# An Antibody Fv on a Carrier Domain, Substitution by Substitution

The binder covers a compact patch of its target: a greasy strip of leucines, valine and proline, ringed by acidic side chains, with one arginine at the edge. The target is a carrier domain-containing protein from an unclassified Acidobacteriota. The binder is an antibody Fv. All structures and outcomes here are computed, not measured: each verdict reflects how a structure prediction model rated the interface, and real binding is unknown.

Target sequence: MSGADGIDARILAFVLERFPFARQRRVAREDSLLESGIVDSLGVLELVEFLERTFGVSVTEEDLLPENFDSIRRMAEMVDRKVAGRQPAGDV

Starting binder: VH: EVQLQQSGAELVRPGASVKLSCTTSGFSAKYMFYHWVKQRPEQGLEWIGRLFPKEGKTKYDPKFQGKATITVDTSSNTAYLHLSSLTSEDTAVYYCDGRILIIGIYYWGPGTSVTVSS VL: DIVMTQSPSSLTVTTGEKVTMTCKSSQSLVGSDNKFYLLTWYQQKPGQSPKLLIYWASHRASGVPDRFTGSGSGTDFTLSISGVQAEDLAVYYCQNNLPSSGTFGAGTKLELK

Folding the sequences together gives this model.
């Protein structure tokens, strides 16, 4: 998994697999998922569960804002911050 | 289908305490915020506070600090509102609502009437 | 703490009229992208629980007729009803939806002549 990477690519793959309109519209990294209706009202919960399961991160109350889930880029950025903040010191 | 069920009406004496419940069915509440809202007869909505079950974190309006305590039992998907040292000013309908702030998913309970009377 | 100020406190109108009511927040309700405003409008009819009407300042909830329009940004928000109908008789509340707050405005009561 390239960094740039593995997070973006894994999120995109999940979105394209789980949300048919994402495939149909060929969503890109910056495209809106919420405003466009590509991700329905309960699909966001599936995204949150996927992010936590896949990247070993915890989605907190401060993260549960619509802008953080409105694009693949925003979700990847959130995951990046959380992975960097959670890495055990001295793990190499 | 997601639903919030609230406990039945309460008639209590001044100085007593009461514990109201709000049970979620049809959905895991892990990522919901449970809000409690007070409405006195013919008055507006007052936000009491909220609980985020995943982290167990609460926030309260300062007016309700020391009056209200919000808790959750995640095994039963039940949120609770405990009100202490009841007075006539606590006579109201108390609503719970479950919210997912990411998208407009809001589930309001039917409300619980609390009457504080001697 | 965030103060939500609604005006007017009441409106008396005839069916078919356009109405406008406002909600002002003591602090900005926008996220870092200037894209989502965390303000919610509710409709409460007598004897009922509040009903979600508008979320994110301008997005109608499922089943809400398109005569209801939310607008505004930052601290200043408006709810408009084009062609008021008898079923719209209610009190309308705004609420800030920030994670650390949830205060309501005092409400605007809509009555028919």
């Amino acid at each position: 998994m390239s960094g740039a990477d593995g997070i973006d690519a894994r999120i995109l793959a999940f979105v394209l697999e789980r949300f048919p309109f994402a495939r149909q519209r060929r969503v890109a990294r910056e495209d809106s998922l919420l405003e466009s209706g590509i991700v329905d009202s309960l699909g966001v919960l599936e995204l949150v569960e996927f992010l936590e399961r896949t990247f070993g991160v915890s989605v907190t109350e401060e993260d549960l804002l619509p802008e953080n889930f409105d694009s693949i880029r925003r979700m990847a950025e959130m995951v990046d911050r959380k992975v960097a903040g959670r890495q055990p010191a001295g793990d190499v | 289908e997601v639903q919030l069920q609230q406990s039945g009406a309460e008639l209590v004496r001044p100085g007593a305490s009461v514990k109201l419940s709000c049970t979620t069915s049809g959905f895991s509440a892990k990522y919901m915020f449970y809000h409690w809202v007070k409405q006195r007869p013919e008055q507006g909505l007052e936000w009491i506070g909220r609980l985020f079950p995943k982290e167990g974190k609460t926030k309260y309006d300062p007016k309700f600090q020391g009056k209200a305590t919000i808790t959750v039992d995640t095994s039963s998907n039940t949120a609770y509102l405990h009100l202490s040292s009841l007075t006539s000013e606590d006579t109201a309908v108390y609503y719970c609502d479950g919210r997912i702030l990411i998208i407009g998913i809001y589930y309001w309970g039917p409300g619980t009437s609390v009457t504080v009377s001697s | 703490d965030i103060v939500m100020t609604q005006s007017p406190s009441s409106l008396t109108v005839t069916t078919g009229e356009k109405v406008t009511m406002t909600c002002k927040s003591s602090q900005s309700l926008v996220g870092s992208d200037n894209k989502f405003y965390l303000l919610t409008w509710y409709q409460q009819k007598p004897g009922q629980s509040p009903k979600l009407l508008i979320y994110w300042a301008s997005h109608r909830a499922s089943g809400v007729p398109d005569r209801f329009t939310g607008s505004g940004s930052g601290t200043d928000f408006t709810l408009s009803i084009s062609g008021v109908q008898a079923e719209d008789l209610a009190v309308y509340y705004c609420q800030n939806n920030l994670p650390s707050s949830g205060t309501f405005g005092a409400g605007t009561k809509l009555e028919l002549k």

Binder residues carry the prefix H: (heavy chain) or L: (light chain); residues without a prefix belong to the target. Numbering runs sequentially along each chain. In the starting design, the heavy chain lies over Ser41, Val44, Leu45 and Leu64, with charged or polar contacts to Glu52 and Glu61. The light chain covers Leu34, Leu65 and Pro66 and reaches Glu67, Asp70 and Arg74.

## H:serine 28 to aspartate, H:isoleucine 103 to alanine, L:glycine 31 to leucine

Problem: In CDR-H1 a charge appears, in CDR-H3 a bulky side chain shrinks, and in CDR-L1 a greasy one is added. How does this mutant compare with the starting design?

Solution: It is predicted to bind more tightly, and all three substitutions are carried forward. H:Ile103 packs against Ser41 and Val44; H:Ala103 instead makes a hydrogen bond from its backbone to Ser41, perhaps because a small side chain lets the backbone come close. L:Leu31 adds packing on Leu65, Pro66 and Glu67. H:Asp28 makes no steady contact. The shares of credit cannot be separated.

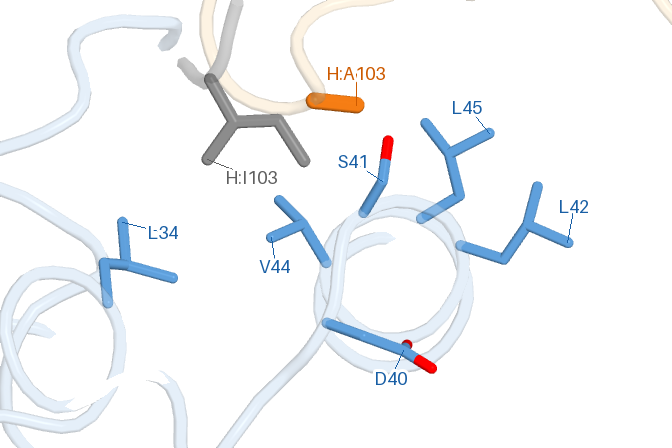
H:isoleucine 103 to alanine, old side chain gray and new one orange, near target residues Ser41, Val44 and Leu45 in blue. Throughout, dashed lines are the polar contacts of just the one model drawn; only those that persist from model to model count as bonds in the text.

## H:alanine 103 to threonine, L:leucine 31 to lysine, L:aspartate 33 to lysine

Problem: Two lysines enter CDR-L1, and CDR-H3 gains a small polar side chain. Does the best design so far tolerate this?

Solution: The mutant is predicted to bind more weakly, so it is set aside. L:Asp33 forms a salt bridge with Arg74 and a backbone hydrogen bond to Glu67; L:Lys33 has no steady contact, plausibly because its positive charge repels Arg74. L:Lys31 loses most of leucine's packing, and H:Thr103 loses the backbone hydrogen bond to Ser41.

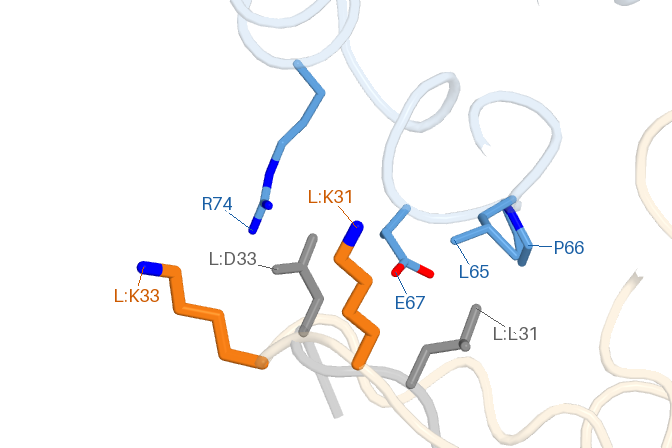
L:leucine 31 to lysine and L:aspartate 33 to lysine, near target residues Leu65, Pro66, Glu67 and Arg74.

## H:isoleucine 102 to alanine, H:isoleucine 105 to methionine

Problem: Both sites are in CDR-H3. What happens when one greasy side chain is cut short and another becomes longer and more flexible?

Solution: This mutant is predicted to bind more tightly and becomes the best design so far. H:Ala102 gives up Val44 and Pro66 but still packs on Leu64, Leu65 and Phe69. H:Ile105 only grazes Ser41 and Leu45, whereas H:Met105 packs on both, probably helped by its longer reach. H:Ala103 also gains packing on Val44. The two substitutions are not tested apart.

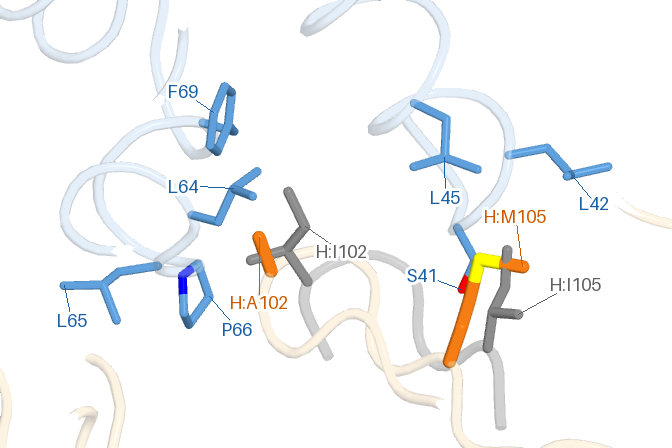
H:isoleucine 102 to alanine and H:isoleucine 105 to methionine, near target residues Ser41, Leu45, Leu64, Leu65 and Phe69.

## H:tyrosine 31 to histidine, H:alanine 102 to valine, L:tryptophan 56 to tyrosine

Problem: Here CDR-H1 and CDR-L2 each exchange one aromatic ring for another, while CDR-H3 regains some bulk. Is the trade worthwhile?

Solution: The mutant is predicted to bind more weakly and is dropped. H:His31 keeps the hydrogen bond to Glu52 but loses packing on Glu49 and Glu52. H:Val102 actually adds Val44 to its contacts. L:Trp56 packs on Leu34 and Pro66; L:Tyr56 keeps only Pro66, and its smaller ring may be part of the cost.

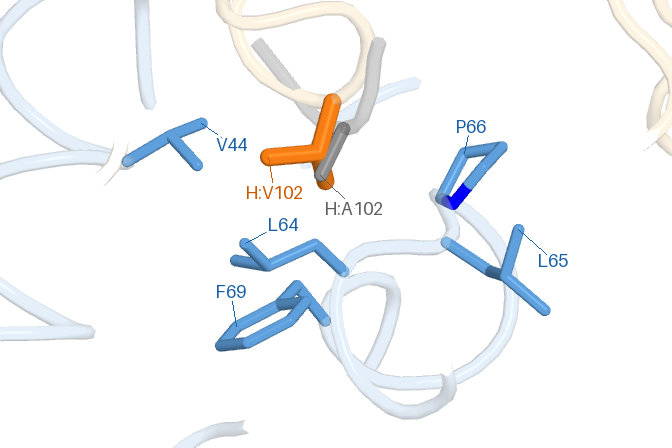
H:alanine 102 to valine, near target residues Val44, Leu64, Leu65 and Phe69.

## H:glycine 104 to isoleucine, L:aspartate 33 to tyrosine, L:lysine 35 to arginine

Problem: CDR-L1 swaps an acid for an aromatic ring and one basic residue for another, and CDR-H3 gains bulk at a glycine. Can the interface absorb all three?

Solution: No: this mutant is predicted to bind much more weakly, and the best design so far stays. L:Tyr33 packs on Arg74 but loses the salt bridge to it, likely a real cost because tyrosine lacks the negative charge. The backbone hydrogen bond to Glu67 goes too. L:Arg35 keeps the salt bridge with Asp70, and H:Ile104 grazes Ser41 just as glycine does. Elsewhere, H:Lys30 loses its salt bridge with Glu52.

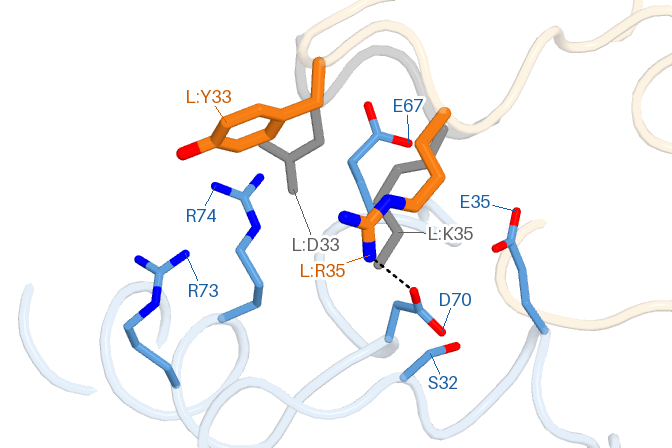
L:aspartate 33 to tyrosine and L:lysine 35 to arginine, near target residues Glu35, Glu67, Asp70 and Arg74.

## H:phenylalanine 52 to methionine, H:alanine 103 to valine

Problem: CDR-H2 loses an aromatic ring and CDR-H3 gains two methyl groups. Does greasy-for-greasy exchange keep the interface intact?

Solution: The prediction is much weaker binding, and neither substitution is kept. H:Met52 still packs on Glu61 and Leu64 but loses Thr60. H:Val103 keeps its packing on Ser41 and Val44 while losing the backbone hydrogen bond to Ser41, perhaps because the added bulk holds the backbone off.

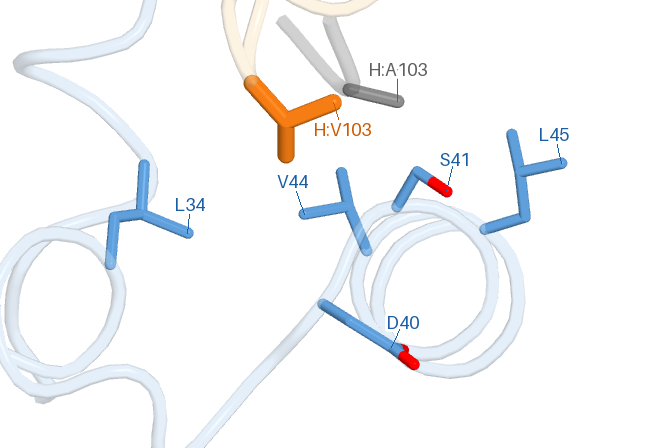
H:alanine 103 to valine, near target residues Ser41, Val44 and Leu45.

## H:phenylalanine 33 to tyrosine, H:isoleucine 100 to leucine, L:aspartate 33 to valine

Problem: CDR-H1 gains a hydroxyl, CDR-H3 has its greasy side chain reshaped, and CDR-L1 loses a charge. What is the net effect?

Solution: This mutant is predicted to bind much more weakly and is not adopted. H:Tyr33 gains a hydrogen bond to the backbone of Glu61 but loses Leu64, while H:Leu100 adds Leu64 to its packing on Leu45. L:Val33 still packs on Glu67, but the salt bridge with Arg74 is gone, as expected for an uncharged side chain.

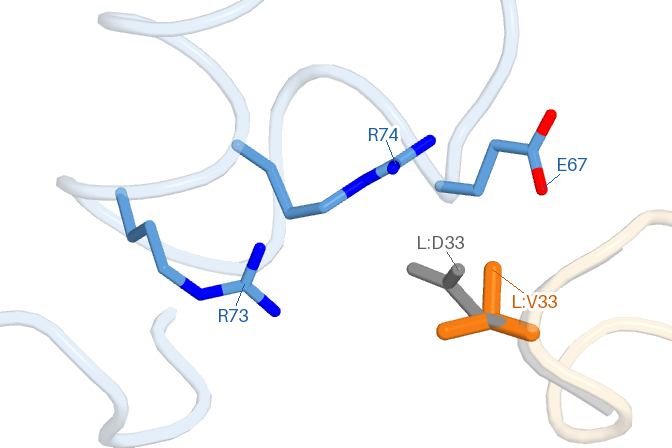
L:aspartate 33 to valine, near target residues Glu67, Arg73 and Arg74.

## H:arginine 50 to tyrosine, H:methionine 105 to isoleucine, L:phenylalanine 36 to valine

Problem: CDR-H2 exchanges a charge for a ring, CDR-H3 returns to isoleucine, and CDR-L1 loses an aromatic side chain. Does the mutant hold up?

Solution: It is predicted to bind more weakly, leaving the best design so far in place. H:Tyr50 replaces the salt bridge to Glu61 with a hydrogen bond and packing. H:Ile105 loses Ser41. L:Phe36 packs on Leu34, Pro66, Glu67 and Asp70, but L:Val36 reaches only Pro66, presumably because it is smaller.

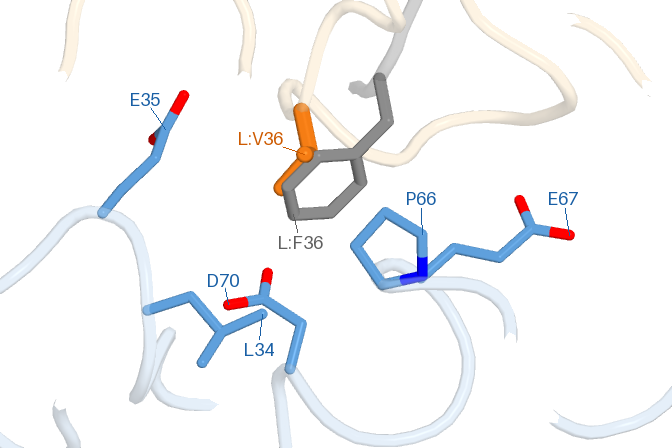
L:phenylalanine 36 to valine, near target residues Leu34, Pro66, Glu67 and Asp70.

## H:tyrosine 31 to valine, L:serine 32 to leucine, L:phenylalanine 36 to tyrosine

Problem: Two polar side chains, one in CDR-H1 and one in CDR-L1, turn greasy, while another CDR-L1 site gains a hydroxyl. Which way does the balance tip?

Solution: Toward weaker predicted binding, so the mutant is discarded. H:Val31 keeps only Leu64, losing Val48, Glu49 and Glu52. L:Leu32 trades two hydrogen bonds to Glu67 for packing on Leu65 and Glu67. L:Tyr36 keeps phenylalanine's contacts and adds a hydrogen bond to Asp70. A likely factor is that valine and leucine side chains cannot hydrogen-bond to the acids.

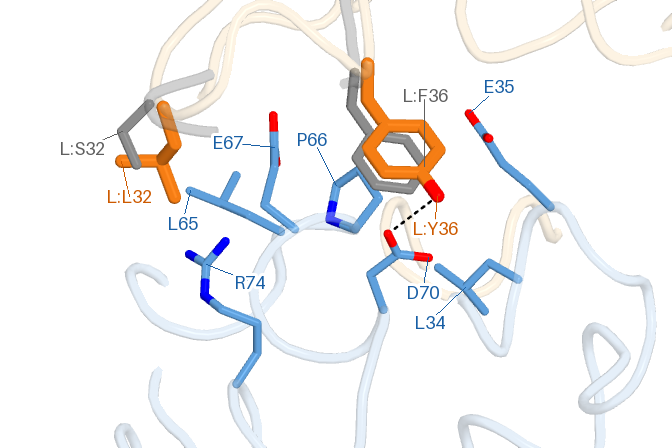
L:phenylalanine 36 to tyrosine and L:serine 32 to leucine, near target residues Leu34, Leu65, Glu67 and Asp70.

## H:phenylalanine 27 to leucine, L:serine 32 to alanine, L:aspartate 33 to histidine

Problem: A ring leaves CDR-H1, and two neighbors in CDR-L1 lose a hydroxyl and an acid. Does enough contact remain?

Solution: The mutant is predicted to bind more weakly and goes no further. H:Leu27 barely reaches Leu45, on which phenylalanine packs. L:Ala32 keeps only the backbone hydrogen bond to Glu67. L:His33 retains its own backbone bond there and hydrogen-bonds to Arg74, but it probably cannot replace the charge pairing that aspartate provides.

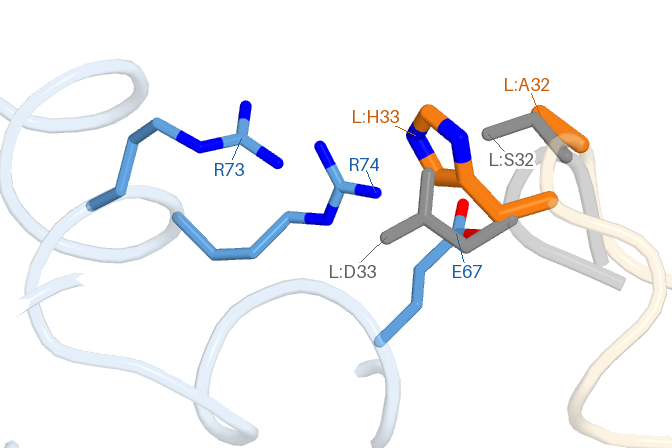
L:aspartate 33 to histidine and L:serine 32 to alanine, near target residues Glu67, Arg73 and Arg74.

## H:phenylalanine 52 to tyrosine, H:alanine 102 to histidine, L:serine 32 to asparagine

Problem: All three sites, in CDR-H2, CDR-H3 and CDR-L1, receive larger side chains able to hydrogen-bond. Is more polarity useful here?

Solution: Binding is predicted to be weaker, and the best design so far is retained. H:Tyr52 gains a hydrogen bond to the backbone of Val59 but loses Thr60. L:Asn32 keeps both hydrogen bonds to Glu67. H:His102 holds Leu65 but loses Leu64 and Phe69, perhaps because a polar ring suits this greasy pocket poorly.

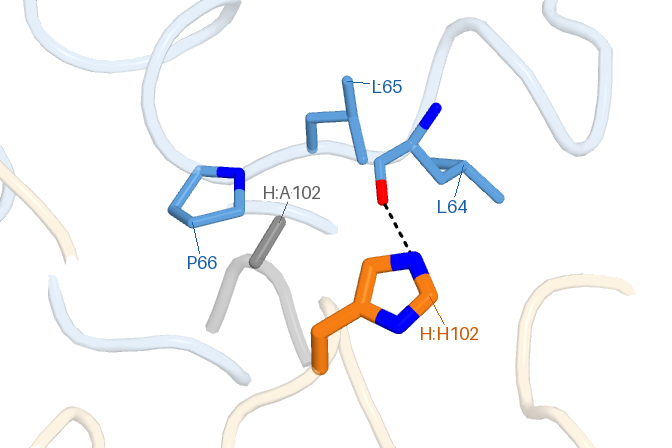
H:alanine 102 to histidine, with the old binder laid onto the new pose, near target residues Leu64, Leu65 and Pro66.

## H:lysine 59 to methionine, L:serine 32 to glycine, L:phenylalanine 36 to leucine

Problem: CDR-H2 loses a charge, and CDR-L1 loses a hydroxyl and a ring. How much do these side chains matter together?

Solution: A great deal, by this prediction: the mutant binds much more weakly and is rejected. H:Lys59 only grazes Glu61, so little contact is lost there. L:Gly32 loses both hydrogen bonds to Glu67, and L:Leu36 barely meets Pro66 and Glu67, plausibly for want of a broad aromatic face. H:Lys30 and H:Tyr31 also lose their polar contacts with Glu52.

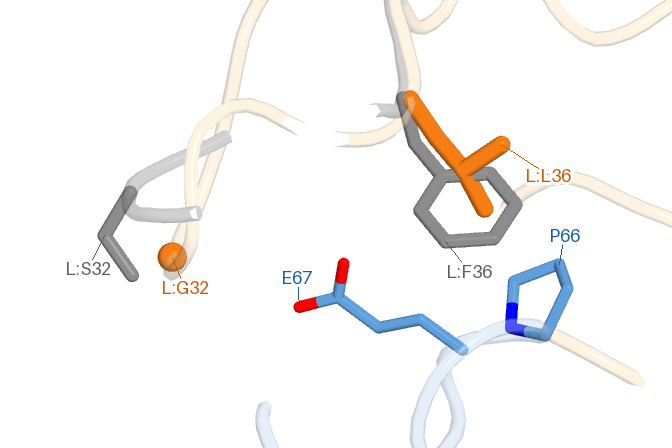
L:phenylalanine 36 to leucine and L:serine 32 to glycine, with the old binder laid onto the new pose, near target residues Pro66 and Glu67.

## H:tyrosine 31 to histidine, H:phenylalanine 33 to leucine, H:arginine 50 to alanine

Problem: CDR-H1 changes at two aromatic sites and CDR-H2 gives up an arginine. Can the heavy chain do without all three originals?

Solution: Predicted binding is about the same, so the best design so far stands. H:His31 keeps Val48 and Leu64 but loses the hydrogen bond to Glu52; H:Leu33 barely touches Glu61; H:Ala50 loses the salt bridge to Glu61. H:Ala102 gains a backbone-to-backbone hydrogen bond with Leu64. The contacts do not explain why so much loss costs so little.

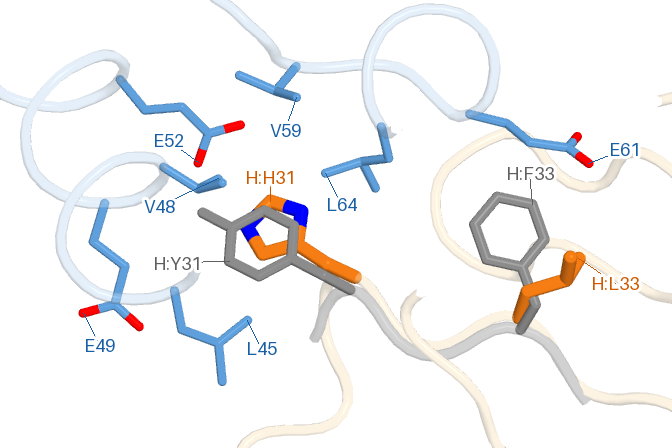
H:tyrosine 31 to histidine and H:phenylalanine 33 to leucine, near target residues Val48, Glu49, Glu52, Glu61 and Leu64.

## H:aspartate 28 to serine, H:alanine 103 to isoleucine, L:aspartate 33 to asparagine

Problem: Two heavy-chain sites, in CDR-H1 and CDR-H3, return to their starting residues, and CDR-L1 swaps an acid for its neutral look-alike. Does the design suffer?

Solution: Yes, the mutant is predicted to bind more weakly and is left behind. H:Ile103 loses the backbone hydrogen bond to Ser41 and its packing on Val44. L:Asn33 packs on Glu67 but loses the salt bridge with Arg74; being close to aspartate in size, it suggests that charge matters at this site. H:Ser28 removes a negative charge near Glu49, with no visible benefit.

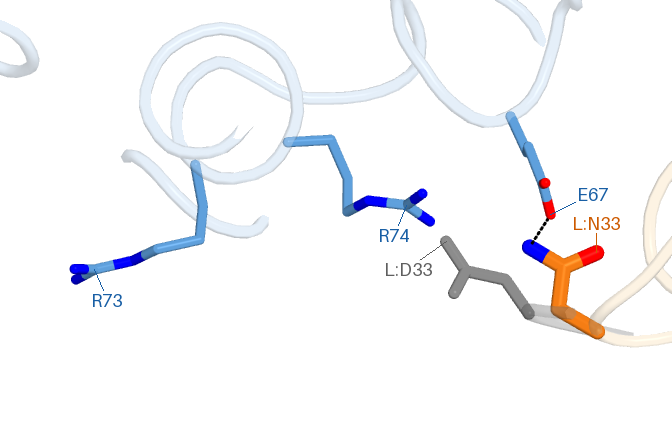
L:aspartate 33 to asparagine, near target residues Glu67, Arg73 and Arg74.

## H:leucine 101 to isoleucine, L:leucine 31 to glycine, L:alanine 57 to glycine

Problem: CDR-H3 sees a subtle reshaping, while CDR-L1 and CDR-L2 each end up with a glycine. Are these side chains needed?

Solution: Apparently not: the mutant is predicted to bind more tightly and becomes the best design so far. L:Gly31 gives up packing on Leu65, Pro66 and Glu67. H:Ile101 grazes the target much as leucine does, and position 57 has no steady contact either way. L:Leu38 gains Leu65, but overall the contacts do not account for the improvement.

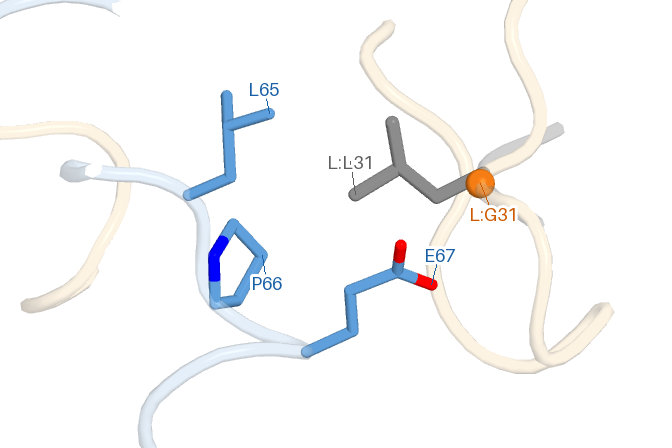
L:leucine 31 to glycine, near target residues Leu65, Pro66 and Glu67.

## L:glycine 31 to histidine, L:asparagine 34 to aspartate

Problem: CDR-L1 receives a ring at one site and a negative charge at another. Does either add anything?

Solution: Predicted binding is about the same, so neither is adopted. L:His31 packs on Leu65 and Glu67 and hydrogen-bonds to Glu67, while L:Asp34 loses asparagine's faint contact with Glu67. The extra contacts bring no predicted gain, perhaps because another acid near Glu67 offsets them.

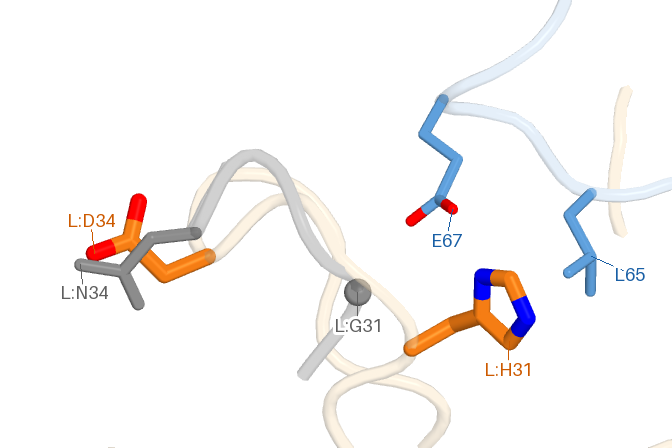
L:glycine 31 to histidine and L:asparagine 34 to aspartate, near target residues Leu65 and Glu67.

## The overall best design

The overall best is the mutant that brings in H:Ile101, L:Gly31 and L:Gly57. It also carries H:Asp28, H:Ala102, H:Ala103 and H:Met105, and is predicted to bind much more tightly than the starting design.

Final binder: VH: EVQLQQSGAELVRPGASVKLSCTTSGFDAKYMFYHWVKQRPEQGLEWIGRLFPKEGKTKYDPKFQGKATITVDTSSNTAYLHLSSLTSEDTAVYYCDGRIIAAGMYYWGPGTSVTVSS VL: DIVMTQSPSSLTVTTGEKVTMTCKSSQSLVGSDNKFYLLTWYQQKPGQSPKLLIYWGSHRASGVPDRFTGSGSGTDFTLSISGVQAEDLAVYYCQNNLPSSGTFGAGTKLELK

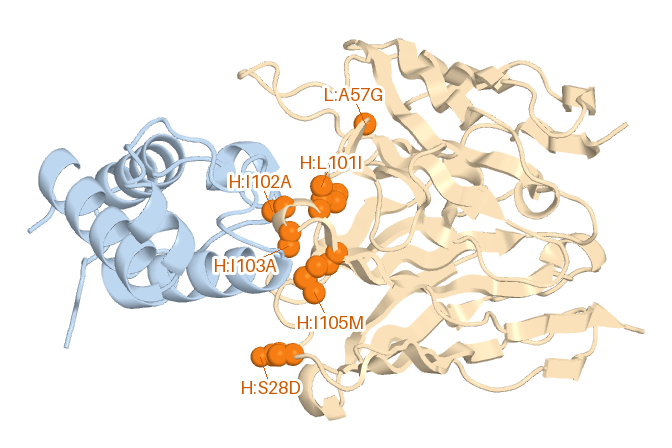
The whole final complex, target pale blue and binder pale orange, with side chains that differ from the start as orange spheres.

## What this target wants from a binder

The predictions favor a negative charge at L:33, facing Arg74. Lysine, tyrosine, valine, histidine and asparagine all appear in weaker mutants, though always alongside other substitutions.

At H:103 they favor alanine, whose backbone bonds to Ser41; threonine, valine and isoleucine each lose that bond. At H:102, small alanine suits the pocket of Leu64, Leu65 and Phe69 better than valine or histidine, and at H:105 methionine looks better than isoleucine, again in combined tests.

Phenylalanine is the safest choice at L:36, over Pro66, and at H:52, against Leu64. Serine at L:32, bonded to Glu67, is also best left alone, although asparagine keeps its bonds.

Some contacts matter less than they look. H:Tyr31, H:Phe33 and H:Arg50 can be replaced together by histidine, leucine and alanine at no predicted cost, and extra packing at L:31 is not needed. What to avoid is clearer: losing the acid near Arg74, adding bulk at H:103, and trading the ring at L:36 for a smaller side chain.